Mutating an antibody Fv against flagellar biosynthesis protein FlaG

The target was FlaG from an unclassified Thermofilum, possibly a single domain of it: MLAYIWIIGYQGTLTQQASAQQLQERIKIEAVGYSGTNLDVYIRNIGDIQVTIDAVYVINPDGSVNNYVSSLGATLTPGQMGTIQVSGVTLTAGNTYVVKVVTAKGTEATYTWTYRT

The starting Fv, numbered sequentially along each chain, was: VH: DVQLQESGPSLVKPSQTLSLTCSVTGDSITSGFWSWIRKFPGNRLEYMGYVLSSDSPDYNPSLKSRISITRDTSKNQYYLDLNSVTTEDTATYYCANIPKNYWGQGTLVTVSA VL: DIVLTQSPATLSVTPGNSVSLSCRASQSVLSRLHWYQQKSHESPRLLIKYASTRVSGIPSRFSGSGSGTDFTLSINSVETEDFGMYFCQQDLIMPLTFGGGTKLEIK

All structures and effects described here are unverified predictions from a structural model, not measurements.

Step 1. Heavy-chain F33->W and D55->E, with light-chain K49->Q and I93->H, were predicted to be very harmful. In the parent sequence, heavy-chain F33 in CDR-H1 lay against target W6, Y42 and M81, and D55 in CDR-H2 formed a salt bridge with target K28. Light-chain I93 in CDR-L3 touched target Q80, while framework K49 had no lasting contact. The variant could not be placed reliably, so crowding by the larger tryptophan was only a possibility.

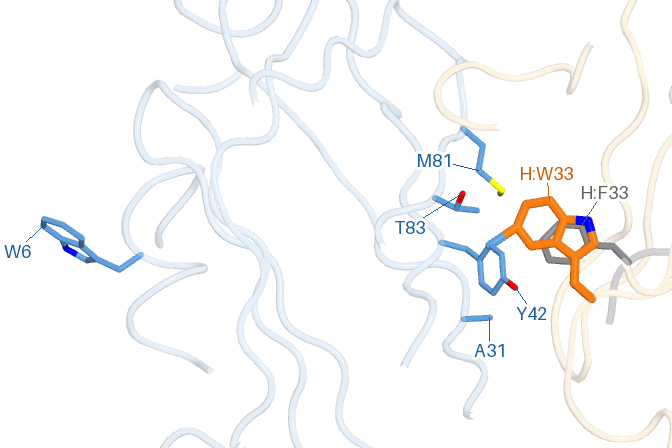
Heavy-chain F33->W near target W6, Y42 and M81, with the old side chain gray, the new one orange and target residues blue. Each close-up shows one of several predicted models, with close polar atoms joined by dashes; the text follows the consensus of the predictions, so the two can differ.

Step 2. Heavy-chain D55->S and P99->L were combined with light-chain R32->N and S56->T, and the predicted effect was strongly harmful. Neutral replacements removed two salt bridges, from heavy-chain D55 to target K28 and from light-chain R32 in CDR-L1 to target D40, although the asparagine found a hydrogen bond to the target T83 backbone. In CDR-H3, L99 met target Y42 instead of Y4 and W6. Light-chain position 56 in CDR-L2 let go of target M1.

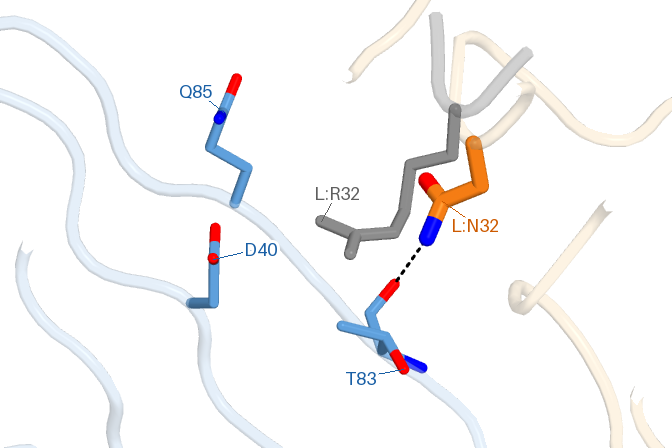
Light-chain R32->N beside target D40, T83 and Q85.

Step 3. Four light-chain mutations, L30->I, R32->D, Y50->H and I93->H, were together predicted to be very harmful. No dependable complex emerged. Light-chain R32 and Y50, the latter in CDR-L2, had both bonded to target D40, so an aspartate at position 32 may have replaced attraction with repulsion. L30 in CDR-L1 had only skimmed target L72 and I84.

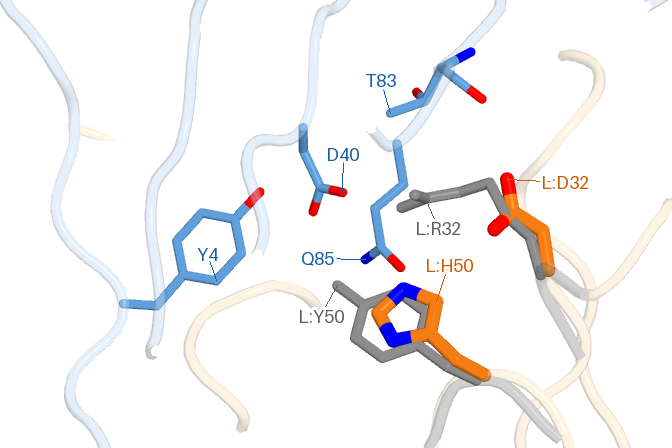
Light-chain R32->D and Y50->H overlaid on the parent's pose, near target D40, T83 and Q85.

Step 4. Heavy-chain F33->L, L52->G and D55->N, plus light-chain Y50->F, made a set predicted to be severely harmful. Its position on the target was uncertain. The mutations removed the heavy-chain ring beside target W6 and Y42, the charge facing target K28, and the light-chain hydroxyl suited to bonding with target D40. Heavy-chain L52 in CDR-H2 had merely brushed target E30.

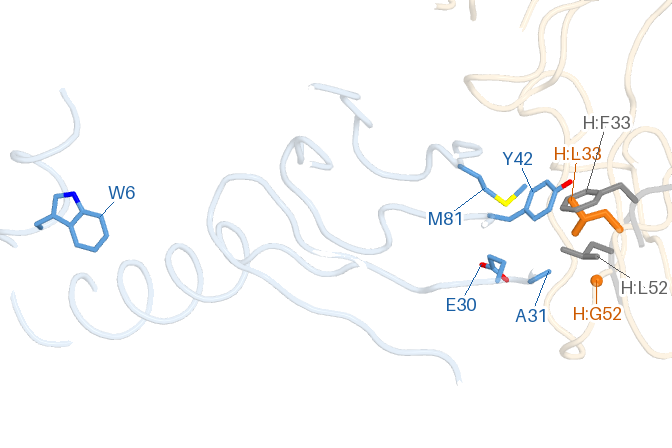
Heavy-chain F33->L and L52->G near target W6, E30, Y42 and M81.

Step 5. With heavy-chain F33->Y, D55->E and P99->D and light-chain S56->V, the prediction was very harmful. Heavy-chain Y33 kept target Y42 but lost W6 and M81, and the other three new residues made no lasting contact, even though E55 preserved the negative charge. Heavy-chain Y50 in CDR-H2 also lost its hydrogen bond to target R44. New light-chain contacts with target L72 and Q85 apparently did not compensate.

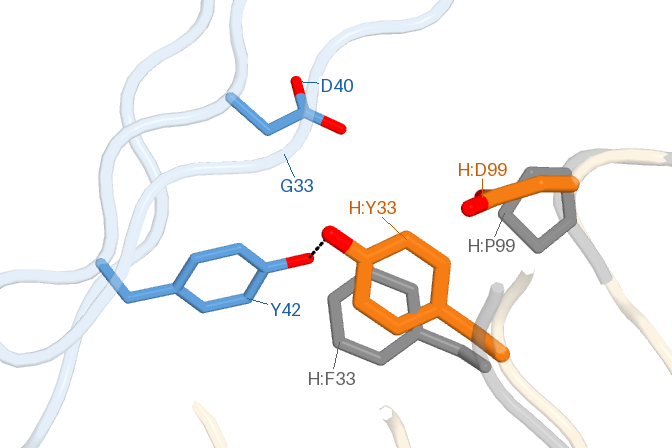
Heavy-chain F33->Y and P99->D near target D40 and Y42, with the parent overlaid on the new pose.

Step 6. Heavy-chain F33->H, P99->L and K100->R, alongside light-chain L92->Q, were predicted to do great harm. The antibody shifted on the target. Heavy-chain H33 hydrogen-bonded to target Y42 but left W6 and M81, L99 and R100 made only glancing contacts, and Y50 lost target R44 and M81. Light-chain Q92 in CDR-L3 retained the backbone hydrogen bond to target T83, which needs no particular side chain.

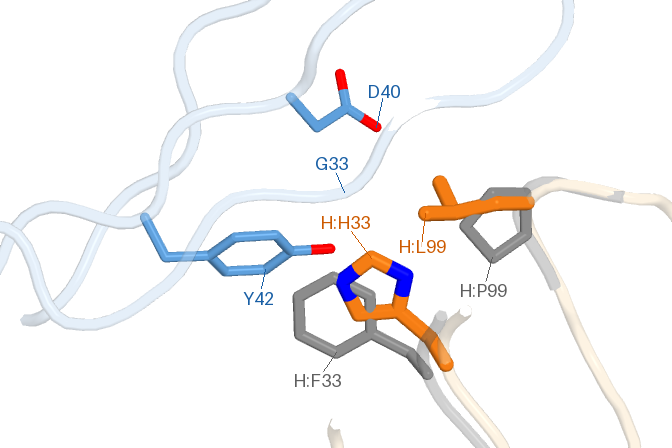
Heavy-chain F33->H and P99->L near target D40 and Y42, with the parent overlaid on the new pose.

Step 7. The combination of heavy-chain G32->R and D58->L with light-chain S56->G and L92->K was predicted to be highly harmful. The model settled on no trustworthy arrangement. Leucine could not replace the salt bridge between heavy-chain D58 in CDR-H2 and target R44, and a long arginine may have fitted poorly where G32 in CDR-H1 had sat near target W6.

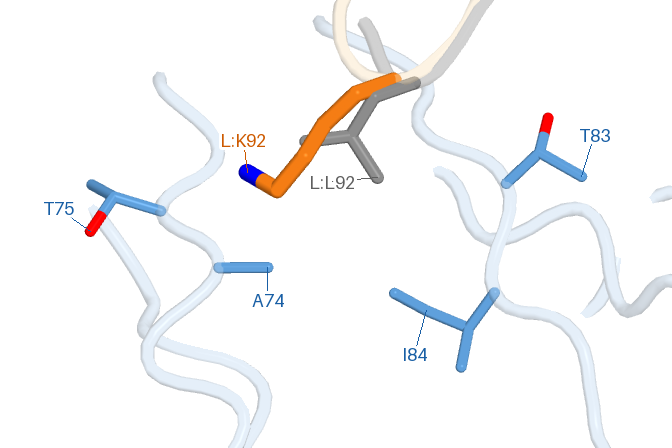
Light-chain L92->K overlaid on the parent's pose, near target A74, T83 and I84.

Step 8. Light-chain R32->Y, I93->L, M94->I and P95->I were predicted to be helpful, and all four entered the parent sequence. Y32 gave up the salt bridge to target D40, instead resting against target I84 and hydrogen-bonding to the Q85 backbone. In CDR-L3, L93 kept target Q80, I94 kept its packing and backbone bond with target M81, and I95 made no lasting contact. Light-chain Y50 gained a hydrogen bond to target Q85, and D91 a backbone bond to target T83. A closer fit along this target strand may have outweighed the lost charge pair, though no single mutation could be credited.

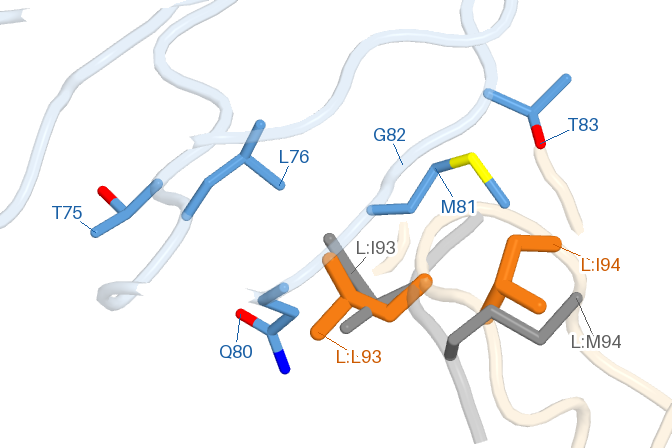
Light-chain I93->L and M94->I beside target Q80, M81, G82 and T83.

Step 9. Heavy-chain S54->T, D58->N and P99->D, together with light-chain L93->F, were predicted to be very harmful relative to the new parent sequence. The variant had no reliable placement. Asparagine lacked the charge that had paired heavy-chain D58 with target R44, and phenylalanine may have been too bulky beside target Q80. Heavy-chain S54 and P99 had made little or no contact.

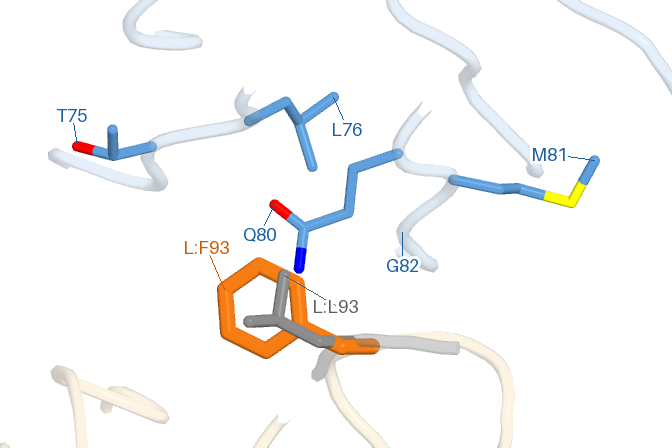
Light-chain L93->F near target L76, Q80 and M81.

Step 10. Heavy-chain Y50->Q, L52->I, S56->G and D58->G, all in CDR-H2, had a strongly harmful predicted effect. The complex could not be modelled with confidence. L52 and S56 had made only faint contacts, but Y50 and D58 had held target R44 through a hydrogen bond and a salt bridge. Replacing both partners of that arginine was a plausible cause.

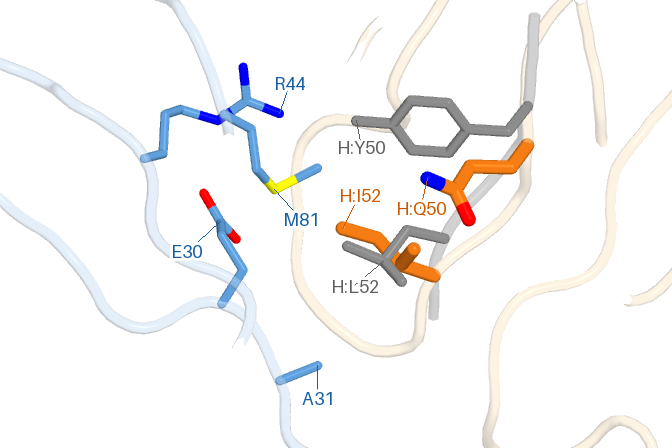
Heavy-chain Y50->Q and L52->I near target E30, A31, R44 and M81.

Step 11. Light-chain Y32->S, Y50->R, L92->D and L93->V were predicted to be severely harmful. How this variant would sit was unclear. Both tyrosines had hydrogen-bonded to target Q85, with Y32 also covering target I84. Serine was probably too short to do the same, and the two new charges fell beside a largely uncharged stretch of the target.

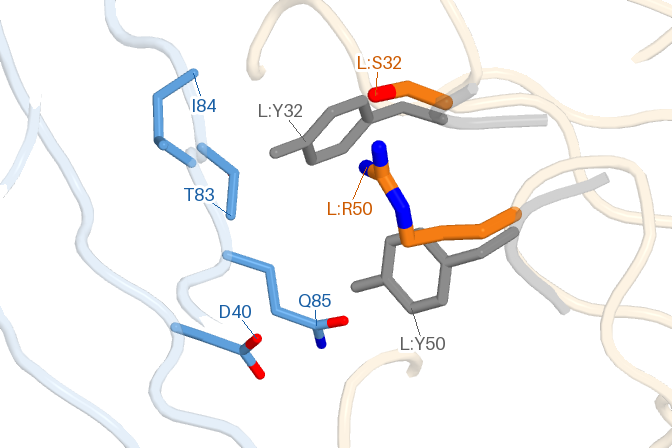
Light-chain Y50->R and Y32->S overlaid on the parent's pose, near target T83, I84 and Q85.

Step 12. For light-chain Y32->R, D91->S, L93->V and I94->M, the prediction was very harmful. R32 restored the salt bridge to target D40 but gave up the tyrosine's contacts with target I84 and Q85, while S91 lost the backbone bond to target T83. V93 and M94 preserved their contacts with target Q80 and M81. This was consistent with tyrosine suiting position 32 better than arginine, without isolating that mutation.

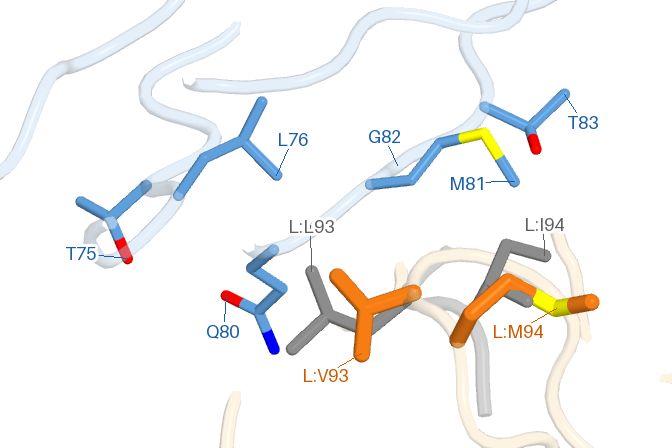
Light-chain L93->V and I94->M beside target Q80, M81, G82 and T83.

Step 13. Heavy-chain S54->E and K100->R, with light-chain D91->S and L96->S, were predicted to be helpful and were carried into the parent sequence. Heavy-chain E54 in CDR-H2 reached target I8, which serine had not, presumably using the nonpolar stem of its longer side chain. Heavy-chain R100 just grazed target Y4, and light-chain S96 in CDR-L3 stayed clear of the target. Light-chain S91 again lost the bond to target T83, suggesting it was dispensable, and heavy-chain Y50 left target M81. These contacts only partly explained the gain.

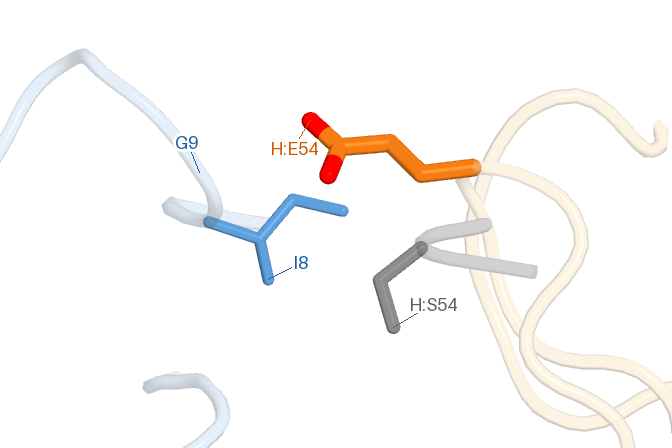
Heavy-chain S54->E near target I8 and G9, with the parent overlaid on the new pose.

Step 14. Heavy-chain S31->Y and Y50->W, plus light-chain Y32->W and L93->Y, were predicted to be highly harmful. No convincing complex was found. Every mutation enlarged a contacting residue: heavy-chain S31 in CDR-H1 against target W6, heavy-chain Y50 at target R44, light-chain Y32 at target I84 and light-chain L93 at target Q80. Crowding was a possible cause, as was the loss of two tyrosine hydroxyls.

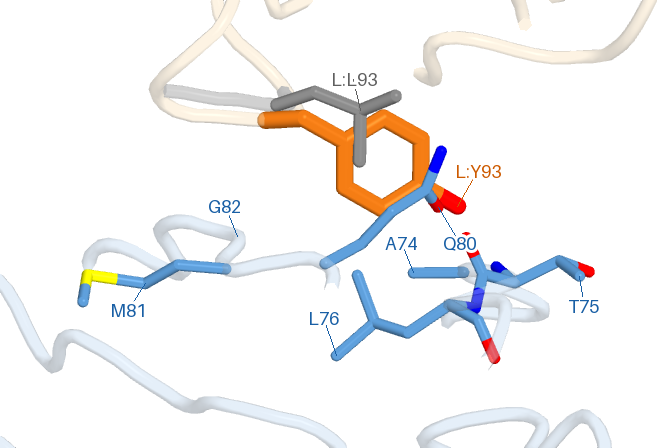
Light-chain L93->Y overlaid on the parent's pose, near target L76, Q80 and M81.

Step 15. Great harm was predicted from heavy-chain F33->Y and Y50->R combined with light-chain Y50->A and L92->G. The variant's placement was doubtful. Heavy-chain R50 would have put a positive charge where tyrosine had bonded to the positive target R44. The light-chain mutations stripped away side chains that had lain against target Q85 and A74.

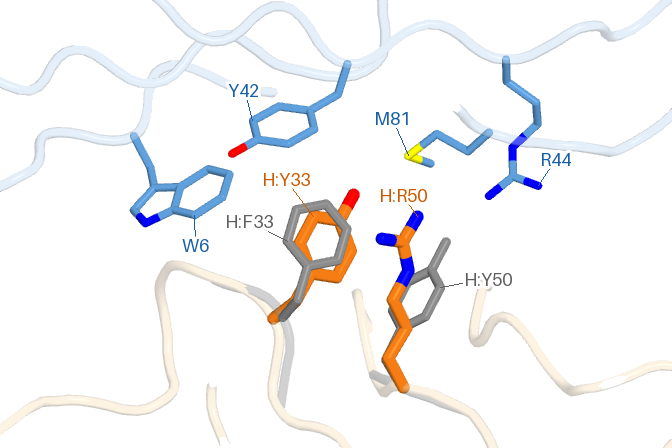
Heavy-chain F33->Y and Y50->R overlaid on the parent's pose, near target W6, Y42, R44 and M81.

Step 16. Heavy-chain I98->L and R100->K and light-chain S31->N and L93->Q were predicted to be very harmful. Light-chain Q93 stayed against target Q80 and added a hydrogen bond to it, and light-chain I94 gained target G82 and T83. The other mutated residues, in CDR-H3 and CDR-L1, made no lasting contact, costing only the faint touch of heavy-chain R100 on target Y4. The contacts did not explain this result.

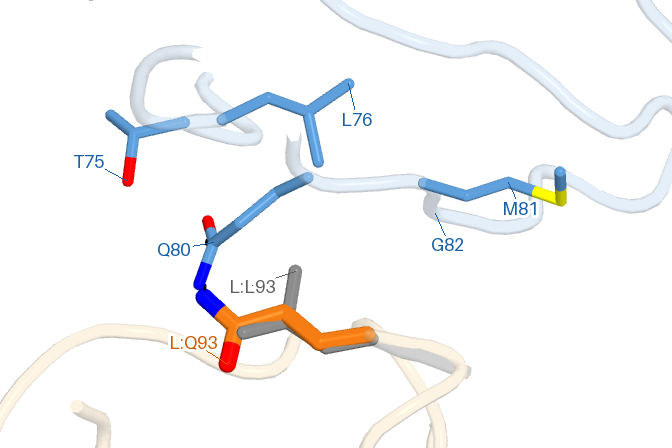
Light-chain L93->Q near target L76, Q80 and M81.

Step 17. Heavy-chain F33->Y with light-chain S91->G, L92->S and I94->V was predicted to be harmful, though less severely than the other rejected sets. Heavy-chain Y33 kept target W6 and Y42 but lost M81. Light-chain S92 and V94 maintained their backbone bonds to target T83 and M81, but S92 no longer reached target A74, and light-chain L30 left target L72. Thinner nonpolar packing may have been responsible, despite new heavy-chain contacts with target Y4, E30 and M81.

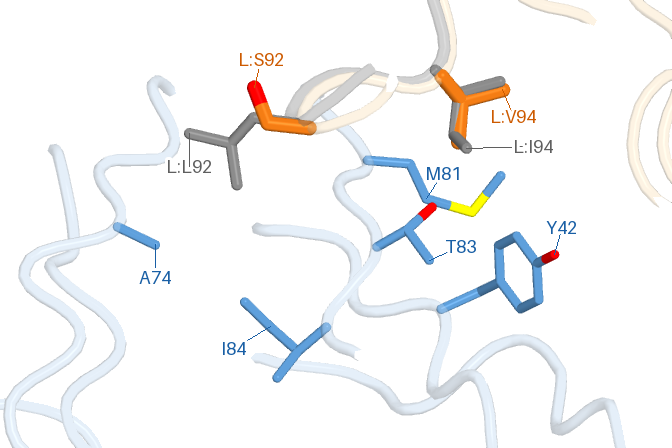
Light-chain I94->V and L92->S near target Y42, A74, M81 and T83.

The best design was the parent sequence from step 13, which included the mutations from step 8. It was predicted to be far better than the start, with a confidently modelled interface: VH: DVQLQESGPSLVKPSQTLSLTCSVTGDSITSGFWSWIRKFPGNRLEYMGYVLSEDSPDYNPSLKSRISITRDTSKNQYYLDLNSVTTEDTATYYCANIPRNYWGQGTLVTVSA VL: DIVLTQSPATLSVTPGNSVSLSCRASQSVLSYLHWYQQKSHESPRLLIKYASTRVSGIPSRFSGSGSGTDFTLSINSVETEDFGMYFCQQSLLIISTFGGGTKLEIK

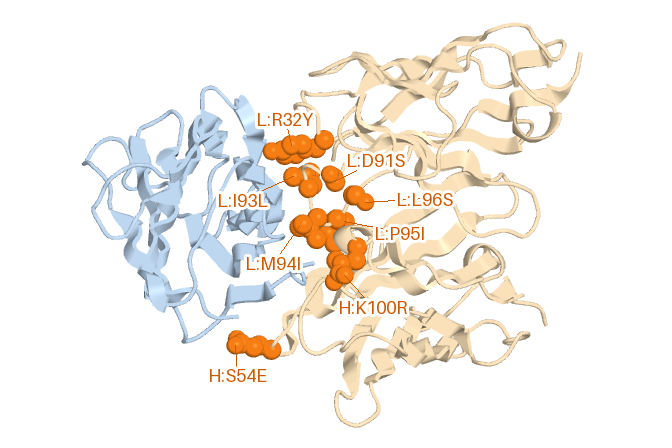
The final complex, with the target pale blue, the antibody pale orange and side chains that differ from the start shown as orange spheres.

The predictions favored an antibody that followed the target strand from Q80 to Q85. Light-chain positions 92 and 94 made backbone hydrogen bonds to target T83 and M81, while the aliphatic side chains of L92, L93 and I94 covered target A74, Q80, Y42 and M81. Light-chain Y32 supplied a ring against target I84 and a hydrogen bond to the Q85 backbone, flanked by Y50 on target Q85 and L30 on target L72.

On the heavy chain, the predictions favored phenylalanine at position 33 against target W6, Y42 and M81, a small S31 beside target W6, and the longer E54 reaching target I8. Target R44 was best served by a hydrogen-bonding tyrosine at position 50 and a negative aspartate at position 58.

The patterns to avoid were replacing heavy-chain F33 or either partner of target R44, shrinking light-chain L92, and putting aromatic residues at light-chain position 93. A salt bridge to target D40 was not required, and an added hydrogen bond did not guarantee a gain. Because mutations were always tested in groups, these preferences remained inferences.